Student: The target is an archaeal type II toxin-antitoxin system RelE/ParE family toxin: MPYEIIIPEKIQRIIDKKCDNHLKKRLYTKLLKLENAPQSYAKPLRVPLAGIWEIYFEKRWRVLFEINENEKMIIIVGFKHKDEMA

The starting nanobody, numbered sequentially like the target, is: QVQLVESGGGLVQAGGSLRLSCAASGRTSSIKAMGWFRQAPGKEREFVAAINWRDGSTYYADSVKGRFTISRDNAKNTVYLQMNSLKPEDTAVYYCAATHLDVEVLFSPSLVRYWGQGTQVTVSS

Predicted starting complex, target first:
Amino acid sequence: MPYEIIIPEKIQRIIDKKCDNHLKKRLYTKLLKLENAPQSYAKPLRVPLAGIWEIYFEKRWRVLFEINENEKMIIIVGFKHKDEMA
Amino acid sequence: QVQLVESGGGLVQAGGSLRLSCAASGRTSSIKAMGWFRQAPGKEREFVAAINWRDGSTYYADSVKGRFTISRDNAKNTVYLQMNSLKPEDTAVYYCAATHLDVEVLFSPSLVRYWGQGTQVTVSS
């Protein structure tokens, strides 16, 4: 069963503010690939962000997410510029 | 995780009207937008209309603006396509589509994850 991406409204507003329509289309394309094999494309973050995964998008952006294996959901918890990462 | 079932297709004379319905089931709470595509024989599937589930914003292909109206019933997880002033060029299989991402996903068939089985609309002259 493939995973399903969930983008909470708070995160969607950040995406809308930071991405034009062209960039959003590329982002959604990348997210759909993530649904098929999330651990093949992402790496886990270390403490203190244990349990959070990331993928790179357009070099400068990071998409942060949690995986709910029981529900087969990928919950997007962040969309950040690389300079916003600690 | 989402199943889509279309109904309402059929044969109609040019100038006539049809109303298509698409009911969603399964994990419907994740749906962000629904819409319609169509595919005529020998052509690629093309965008027809979409509706944003949260704010009700609607989008239409230029070829159907003013003639087709998309609407929703959130309580039933159902979207409708009211097709008026039908032309023979509207003859196609109409597919319901849904996304758990932004409504902009429904502008390109390659980005759509959830499809219905399709319903035939035939407009005779």
């Amino acid at each position: 069963m493939p995973y399903e991406i969930i983008i909470p409204e708070k995160i969607q507003r950040i995406i809308d503010k930071k991405c034009d329509n062209h960039l959003k289309k590329r982002l959604y394309t990348k997210l759909l690939k993530l649904e098929n094999a999330p651990q093949s494309y992402a790496k886990p973050l270390r403490v203190p962000l244990a349990g959070i995964w990331e993928i790179y998008f357009e070099k400068r952006w990071r998409v942060l997410f949690e995986i709910n294996e029981n529900e087969k959901m990928i919950i997007i918890v962040g969309f950040k510029h690389k300079d916003e990462m600690a | 995780q989402v199943q889509l079932v279309e109904s309402g297709g059929g044969l109609v004379q040019a100038g006539g009207s049809l109303r298509l319905s698409c009911a969603a089931s399964g994990r419907t709470s994740s749906i962000k937008a629904m819409g319609w595509f169509r595919q005529a024989p020998g052509k690629e599937r093309e965008f027809v209309a979409a509706i944003n589930w949260r704010d009700g914003s609607t989008y239409y292909a230029d070829s159907v603006k003013g003639r087709f109206t998309i609407s929703r019933d959130n309580a039933k997880n159902t979207v409708y396509l009211q097709m008026n002033s039908l032309k023979p060029e509207d003859t196609a299989v109409y597919y319901c589509a849904a996304t758990h991402l932004d409504v902009e996903v429904l502008f390109s068939p390659s980005l759509v994850r959830y499809w219905g089985q399709g319903t035939q609309v035939t407009v005779s002259s």

Tutor: All structures and outcomes here are computed predictions, untested by experiment.

Student: The first trial puts methionine in place of the binder's His100, a CDR3 residue that rests against target Glu4 and Ile5 and hydrogen-bonds to Glu35. Does binding go down?

Tutor: Yes, predicted binding goes down. No reliable pose emerges, so losing the hydrogen bond is only a possible cause. The starting design remains the incumbent, the best so far, on which the next trial builds.

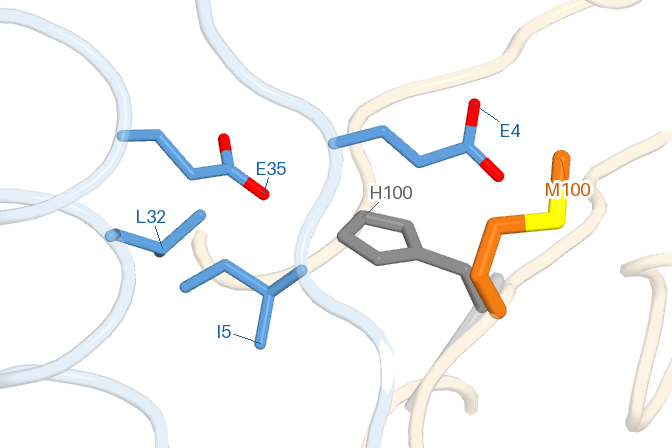
Methionine (new, orange) in place of His100 (old, gray), with target Glu4, Ile5, Leu32 and Glu35 in blue. Here and below, any dashes link polar atoms that lie close in one sampled model; the discussion ignores those that don't recur across predictions.

Student: In CDR3, Glu104 forms a salt bridge with target Lys24. Can I order leucine in its place without losing binding?

Tutor: Yes, binding is expected to improve, and this becomes the incumbent. Leu104 lies against target Asn21 and Lys24. Nonpolar contact, perhaps with lysine's hydrocarbon stem, apparently outweighs the salt bridges to Lys24 lost from both binder positions 104 and 102.

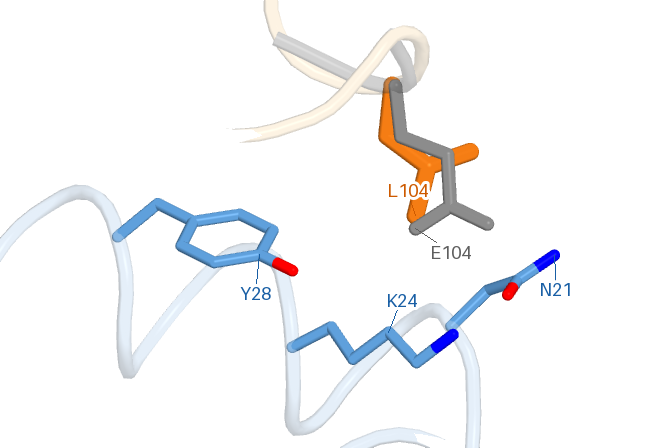
Leucine in place of Glu104, with target Asn21, Lys24 and Tyr28.

Student: Evaluate asparagine in place of His100, now against target Glu4, with glutamate in place of Leu104, against Asn21 and Lys24: better, worse or equivalent?

Tutor: A far worse binder, as modelled. Glu104 regains its salt bridge, but Asn100 only grazes target Glu4, Ile5 and Ile6. Poorer packing at both positions may contribute.

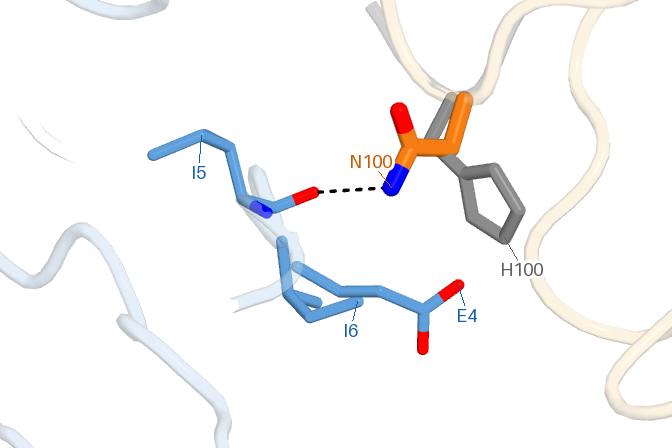
Asparagine in place of His100, with target Glu4, Ile5 and Ile6.

Student: In CDR3, Asp102 touches and hydrogen-bonds to target Tyr28, near the like-charged Asp16, while Leu111 contacts target Thr29 and Leu32. With tyrosine in place of Asp102 and glutamine in place of Leu111, does binding fall?

Tutor: Yes, predicted binding falls sharply, with no dependable pose. Crowding at 102 or lost hydrophobic contact at 111 could be responsible; their effects cannot be separated.

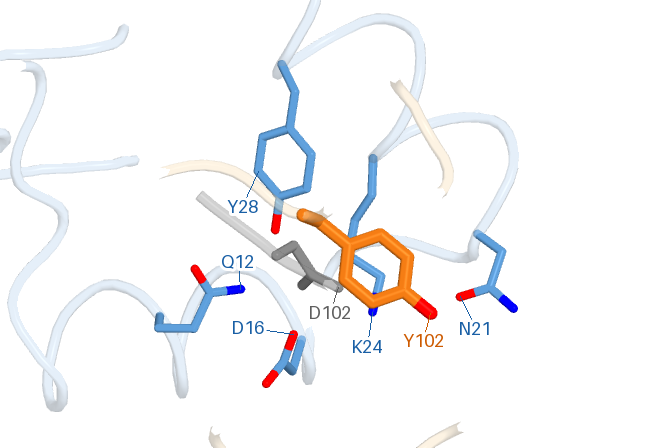
Tyrosine in place of Asp102, with target Asp16, Lys24 and Tyr28.

Student: CDR3's Leu101 nestles among target Ile5, Tyr28 and Leu32. Can I safely order phenylalanine in its place?

Tutor: Yes, predicted binding holds about steady. The ring keeps those contacts and reaches target Ile7 and Leu31. This hydrophobic patch seems to accept extra bulk without rewarding it, and the incumbent keeps leucine.

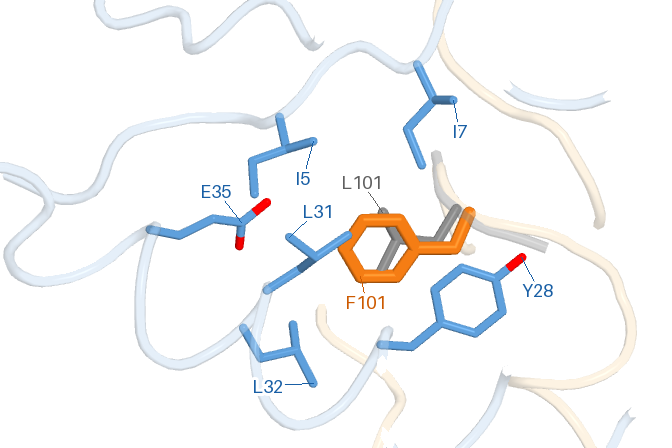
Phenylalanine in place of Leu101, with target Ile5, Ile7, Tyr28, Leu31 and Leu32.

Student: CDR1's Arg27 makes a salt bridge with target Glu4 and a hydrogen bond to Glu71's backbone. How do you rate asparagine in its place, plus glycine in place of Asp102, the partner of target Tyr28?

Tutor: A worse binder, by prediction. Asn27 hydrogen-bonds to Glu4, and Gly102 hardly reaches Tyr28. Losing the charge pair, the hold on Tyr28, or both could explain it.

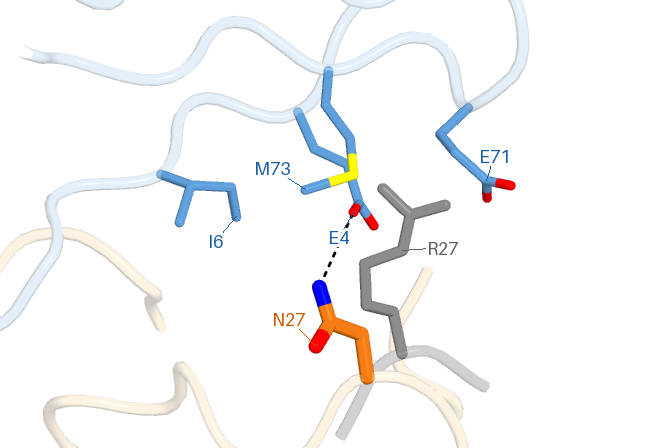
Asparagine in place of Arg27, with target Glu4, Ile6, Glu71 and Met73.

Student: Does binding drop with serine in place of Leu101, which touches target Ile5, Tyr28 and Leu32?

Tutor: Yes, computed binding drops steeply, and the pose is uncertain. Serine is probably too small and polar for that patch.

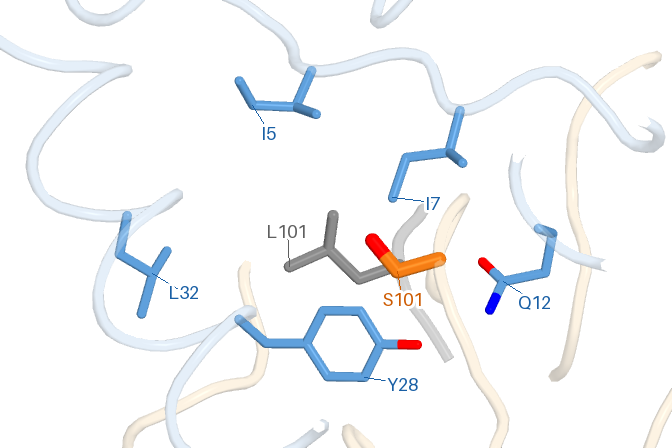
Serine in place of Leu101, with target Ile5, Ile7, Tyr28 and Leu32.

Student: Can I order glycine in place of Leu101, at that same patch, and keep binding?

Tutor: No, binding is expected to be far weaker, and no convincing pose appears. Glycine removes the side chain and may also loosen the loop.

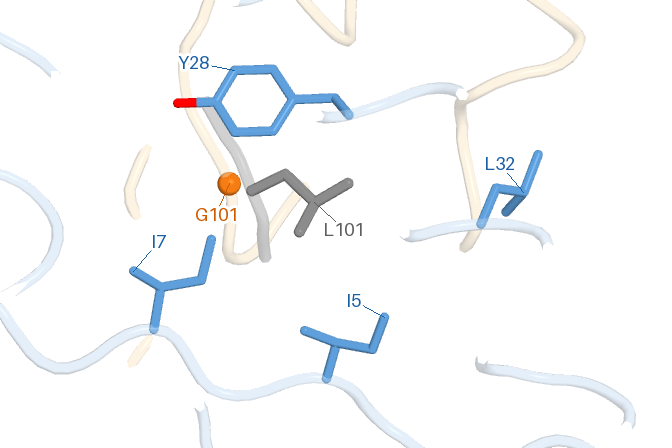
Glycine in place of Leu101, with target Ile5, Ile7, Tyr28 and Leu32.

Student: Evaluate asparagine in place of Leu104, which leans on target Asn21 and Lys24.

Tutor: A far worse binder in the predictions. Asn104 only brushes those residues and target Tyr28. It is near leucine's size, which suggests that nonpolar character matters here.

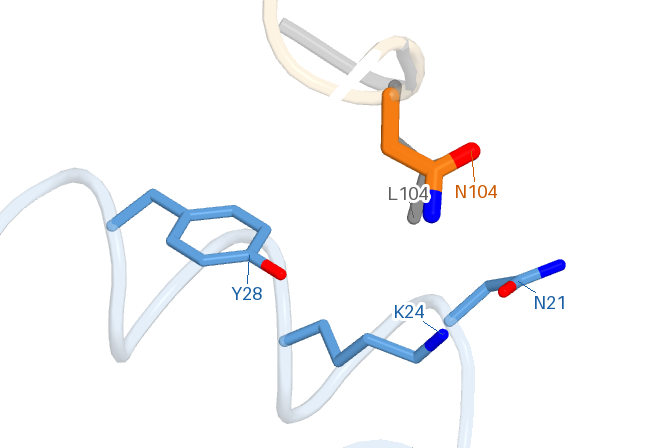
Asparagine in place of Leu104, with target Asn21, Lys24 and Tyr28.

Student: Take threonine in place of Arg27, partner of target Glu4 and Glu71, and glutamate in place of Leu101, on the hydrophobic patch. Does binding go down?

Tutor: Yes, predicted binding goes far down, leaving no trustworthy pose. Burying a charge at 101 would likely be costly, though the loss of arginine may contribute too.

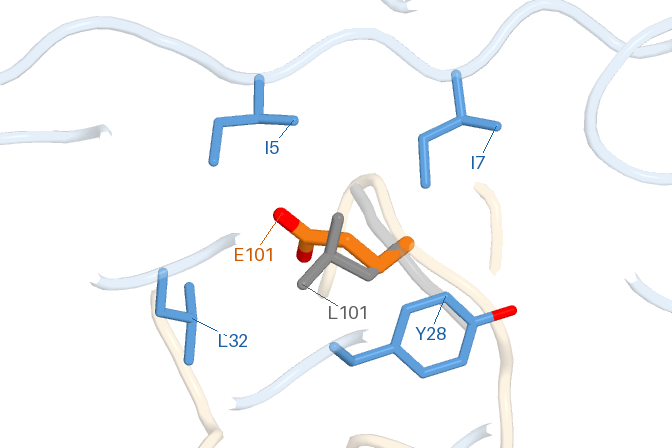
Glutamate in place of Leu101, with target Ile5, Ile7, Tyr28 and Leu32.

Student: Is it safe to order lysine in place of Leu104, beside target Asn21 and Lys24, with histidine in place of CDR3's Tyr114, which hydrogen-bonds to target Glu4?

Tutor: No, modelled binding drops. His114 keeps the hydrogen bond, but Lys104 retains only Asn21, perhaps repelled by Lys24. The binder's Arg27 also loses its salt bridge to Glu4, and neither substitution can be blamed alone.

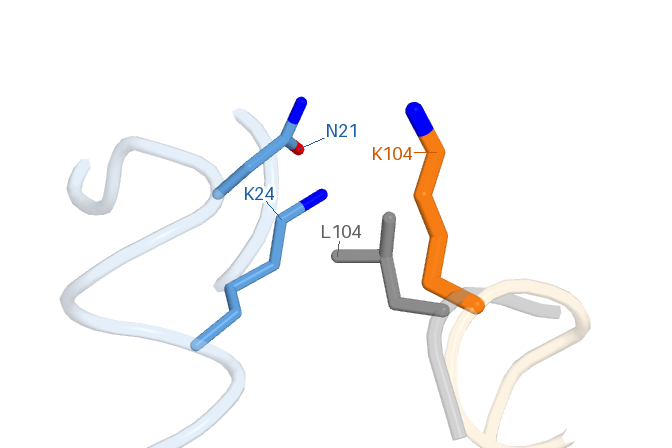
Lysine in place of Leu104, with target Asn21 and Lys24.

Student: CDR2's Asn52 has no lasting target contact. Evaluate aspartate in its place, together with glutamate in place of Leu104, next to target Asn21 and Lys24.

Tutor: A worse binder, as computed. Asp52 makes no steady contact either, and Glu104 touches Asn21 without bridging to Lys24. That fits the earlier preference for leucine, though an effect of Asp52 is possible.

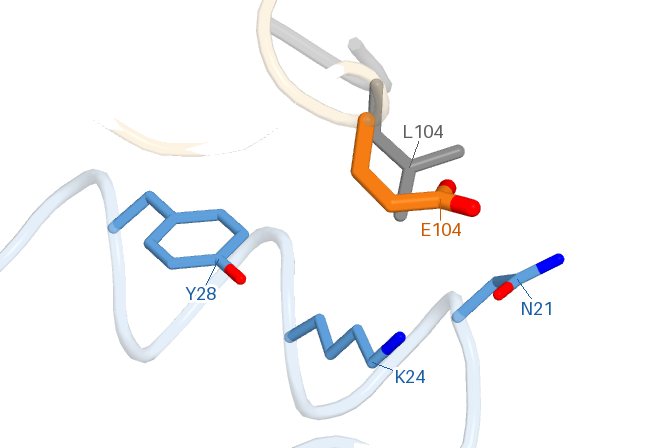
Glutamate in place of Leu104, with target Asn21, Lys24 and Tyr28.

Student: Does binding weaken with glutamine in place of Arg27, which holds target Glu4 and Glu71, and aspartate in place of Leu104, against Asn21 and Lys24?

Tutor: Yes, it is predicted to weaken greatly. Gln27 has no stable target contact, while the binder's Asp104 and Asp102 both form salt bridges with Lys24. Those apparently cannot make up for the lost arginine and leucine contacts.

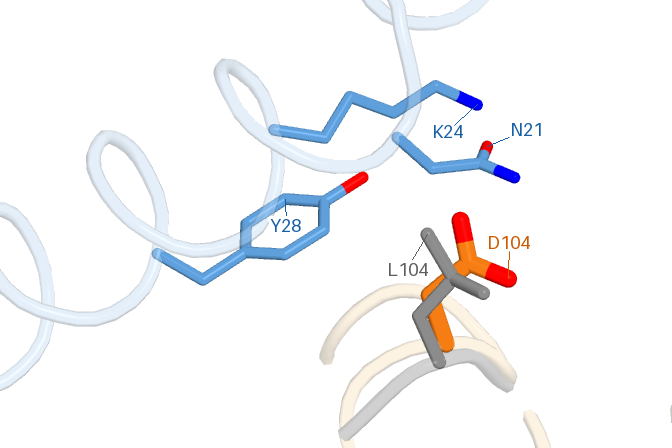
Aspartate in place of Leu104, with target Asn21, Lys24 and Tyr28.

Student: CDR3's Arg113 forms a salt bridge with target Glu35 and hydrogen-bonds to Tyr3's backbone. Can I order asparagine in its place without losing binding?

Tutor: No, binding is expected to drop. Asn113 makes just a hydrogen bond to Glu35. It lacks arginine's charge and probably the reach to serve both partners.

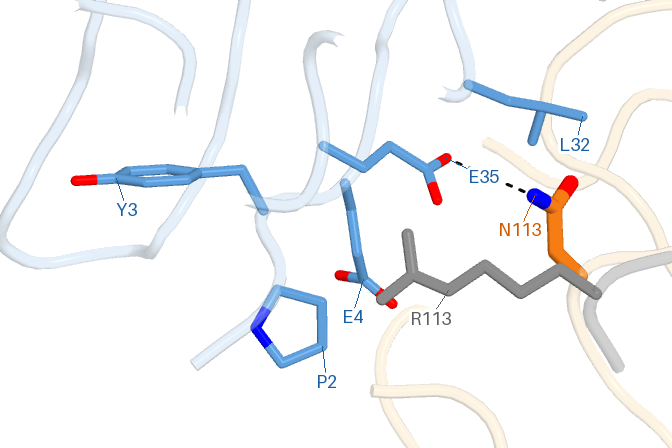
Asparagine in place of Arg113, with target Pro2, Tyr3, Leu32 and Glu35.

Student: Evaluate aspartate in place of CDR1's Ser30, which skims target Ile6, with methionine in place of His100, against target Glu4.

Tutor: A better binder by prediction, so both enter the incumbent. Asp30 settles against Ile6, and Met100 keeps the Glu4 contact. The binder's Ser108 and Leu111 gain contacts with target Lys25, and Arg113 with Leu32, although Arg27's bridge to Glu4 and Arg113's bond to Tyr3 disappear. Methionine alone hurt the starting design, so the gain may come from Asp30 or from the changed context, which now includes Leu104.

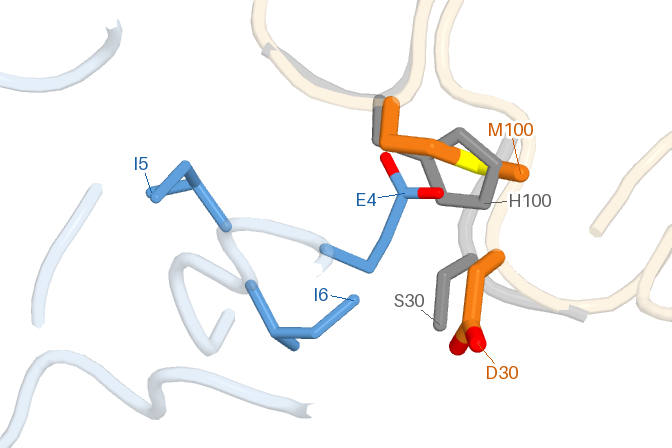
Aspartate in place of Ser30 and methionine in place of His100, with target Glu4, Ile5 and Ile6.

Student: With tyrosine in place of that Asp30, which touches target Ile6, does binding go down?

Tutor: No, predicted binding goes up instead, making this the incumbent. Tyr30 contacts both target Ile6 and Met73, and the binder's framework Gln1 gains a backbone hydrogen bond to target Glu4. An aromatic ring plausibly suits those two nonpolar side chains better than a short acid does.

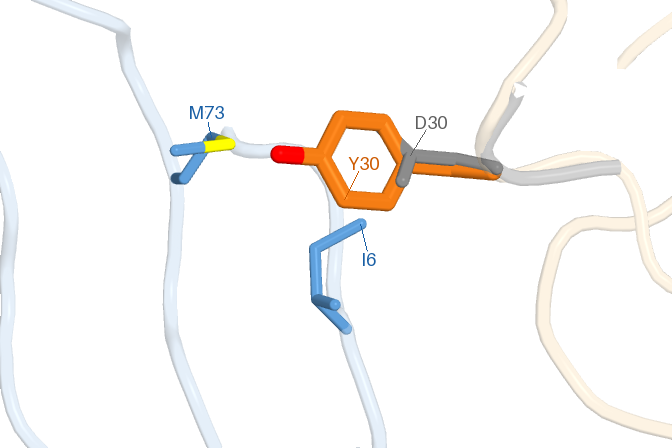
Tyrosine in place of Asp30, with target Ile6 and Met73.

Student: The binder's Leu101 now touches target Ile5, Ile7, Tyr28 and Leu32. Can I safely order isoleucine in its place?

Tutor: No, computed binding declines. Ile101 misses Ile7, and the binder's Gln1 loses its hydrogen bond. Branching closer to the backbone seems to fit less well, even at equal size.

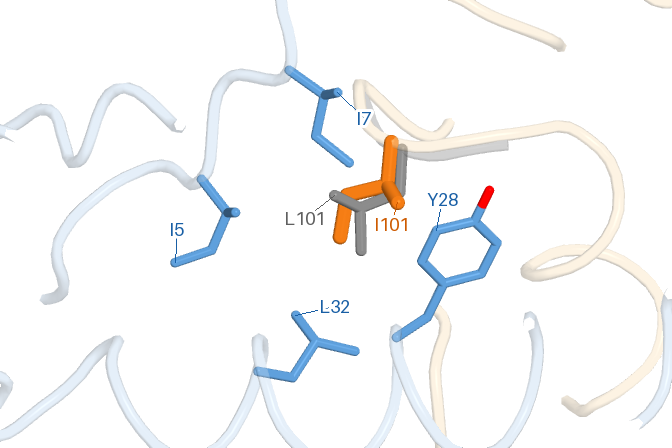
Isoleucine in place of Leu101, with target Ile5, Ile7, Tyr28 and Leu32.

Student: And valine in place of Leu101, among those same neighbors: better, worse or equivalent?

Tutor: Far worse, as modelled. Val101 keeps only target Tyr28, and the binder's Gln1, Leu111 and Arg113 also lose contacts. Valine is hydrophobic but probably too short to fill the patch.

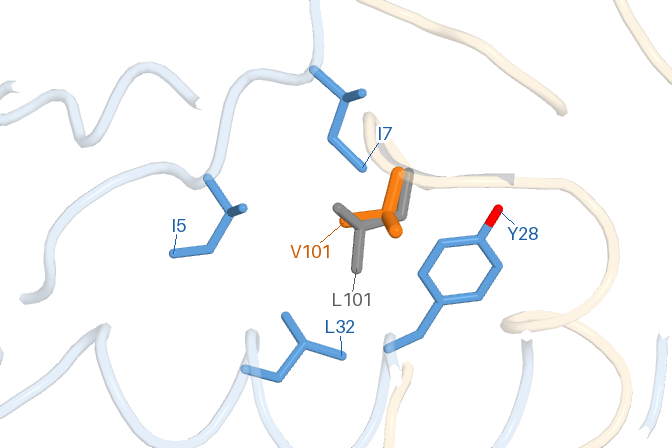
Valine in place of Leu101, with target Ile5, Ile7, Tyr28 and Leu32.

Student: Which design is best overall?

Tutor: The one with tyrosine in place of Ser30, methionine in place of His100 and leucine in place of Glu104. It is predicted to bind far better than the starting design, with a confidently modelled interface.

Its sequence is: QVQLVESGGGLVQAGGSLRLSCAASGRTSYIKAMGWFRQAPGKEREFVAAINWRDGSTYYADSVKGRFTISRDNAKNTVYLQMNSLKPEDTAVYYCAATMLDVLVLFSPSLVRYWGQGTQVTVSS

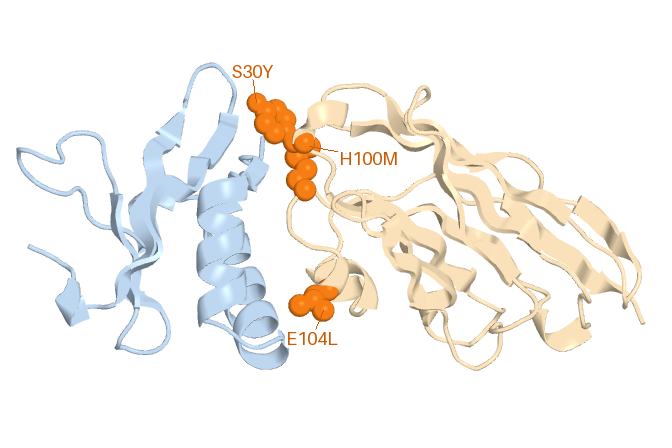
The final complex, with the target pale blue, the binder pale orange and the side chains changed from the start as orange spheres.

Student: What does this target want from a binder?

Tutor: The predictions favor hydrophobic packing supported by charged contacts. Binder position 101 needs a large nonpolar side chain against target Ile5, Ile7, Tyr28 and Leu32, with leucine and phenylalanine about equal. Position 104 prefers leucine against target Asn21 and Lys24, and position 30 prefers tyrosine over target Ile6 and Met73. Methionine at 100 is supported only in combination.

Around these, the predictions favor keeping the binder's Arg113 paired with target Glu35. Its Arg27, facing target Glu4 and Glu71, also looks worth keeping, as do its Asp102 and Leu111 along the target helix, though these three are only ever changed alongside another residue. Avoid small, polar or beta-branched side chains at 101, and avoid trading leucine at 104 for a polar or charged residue, even one that offers a salt bridge.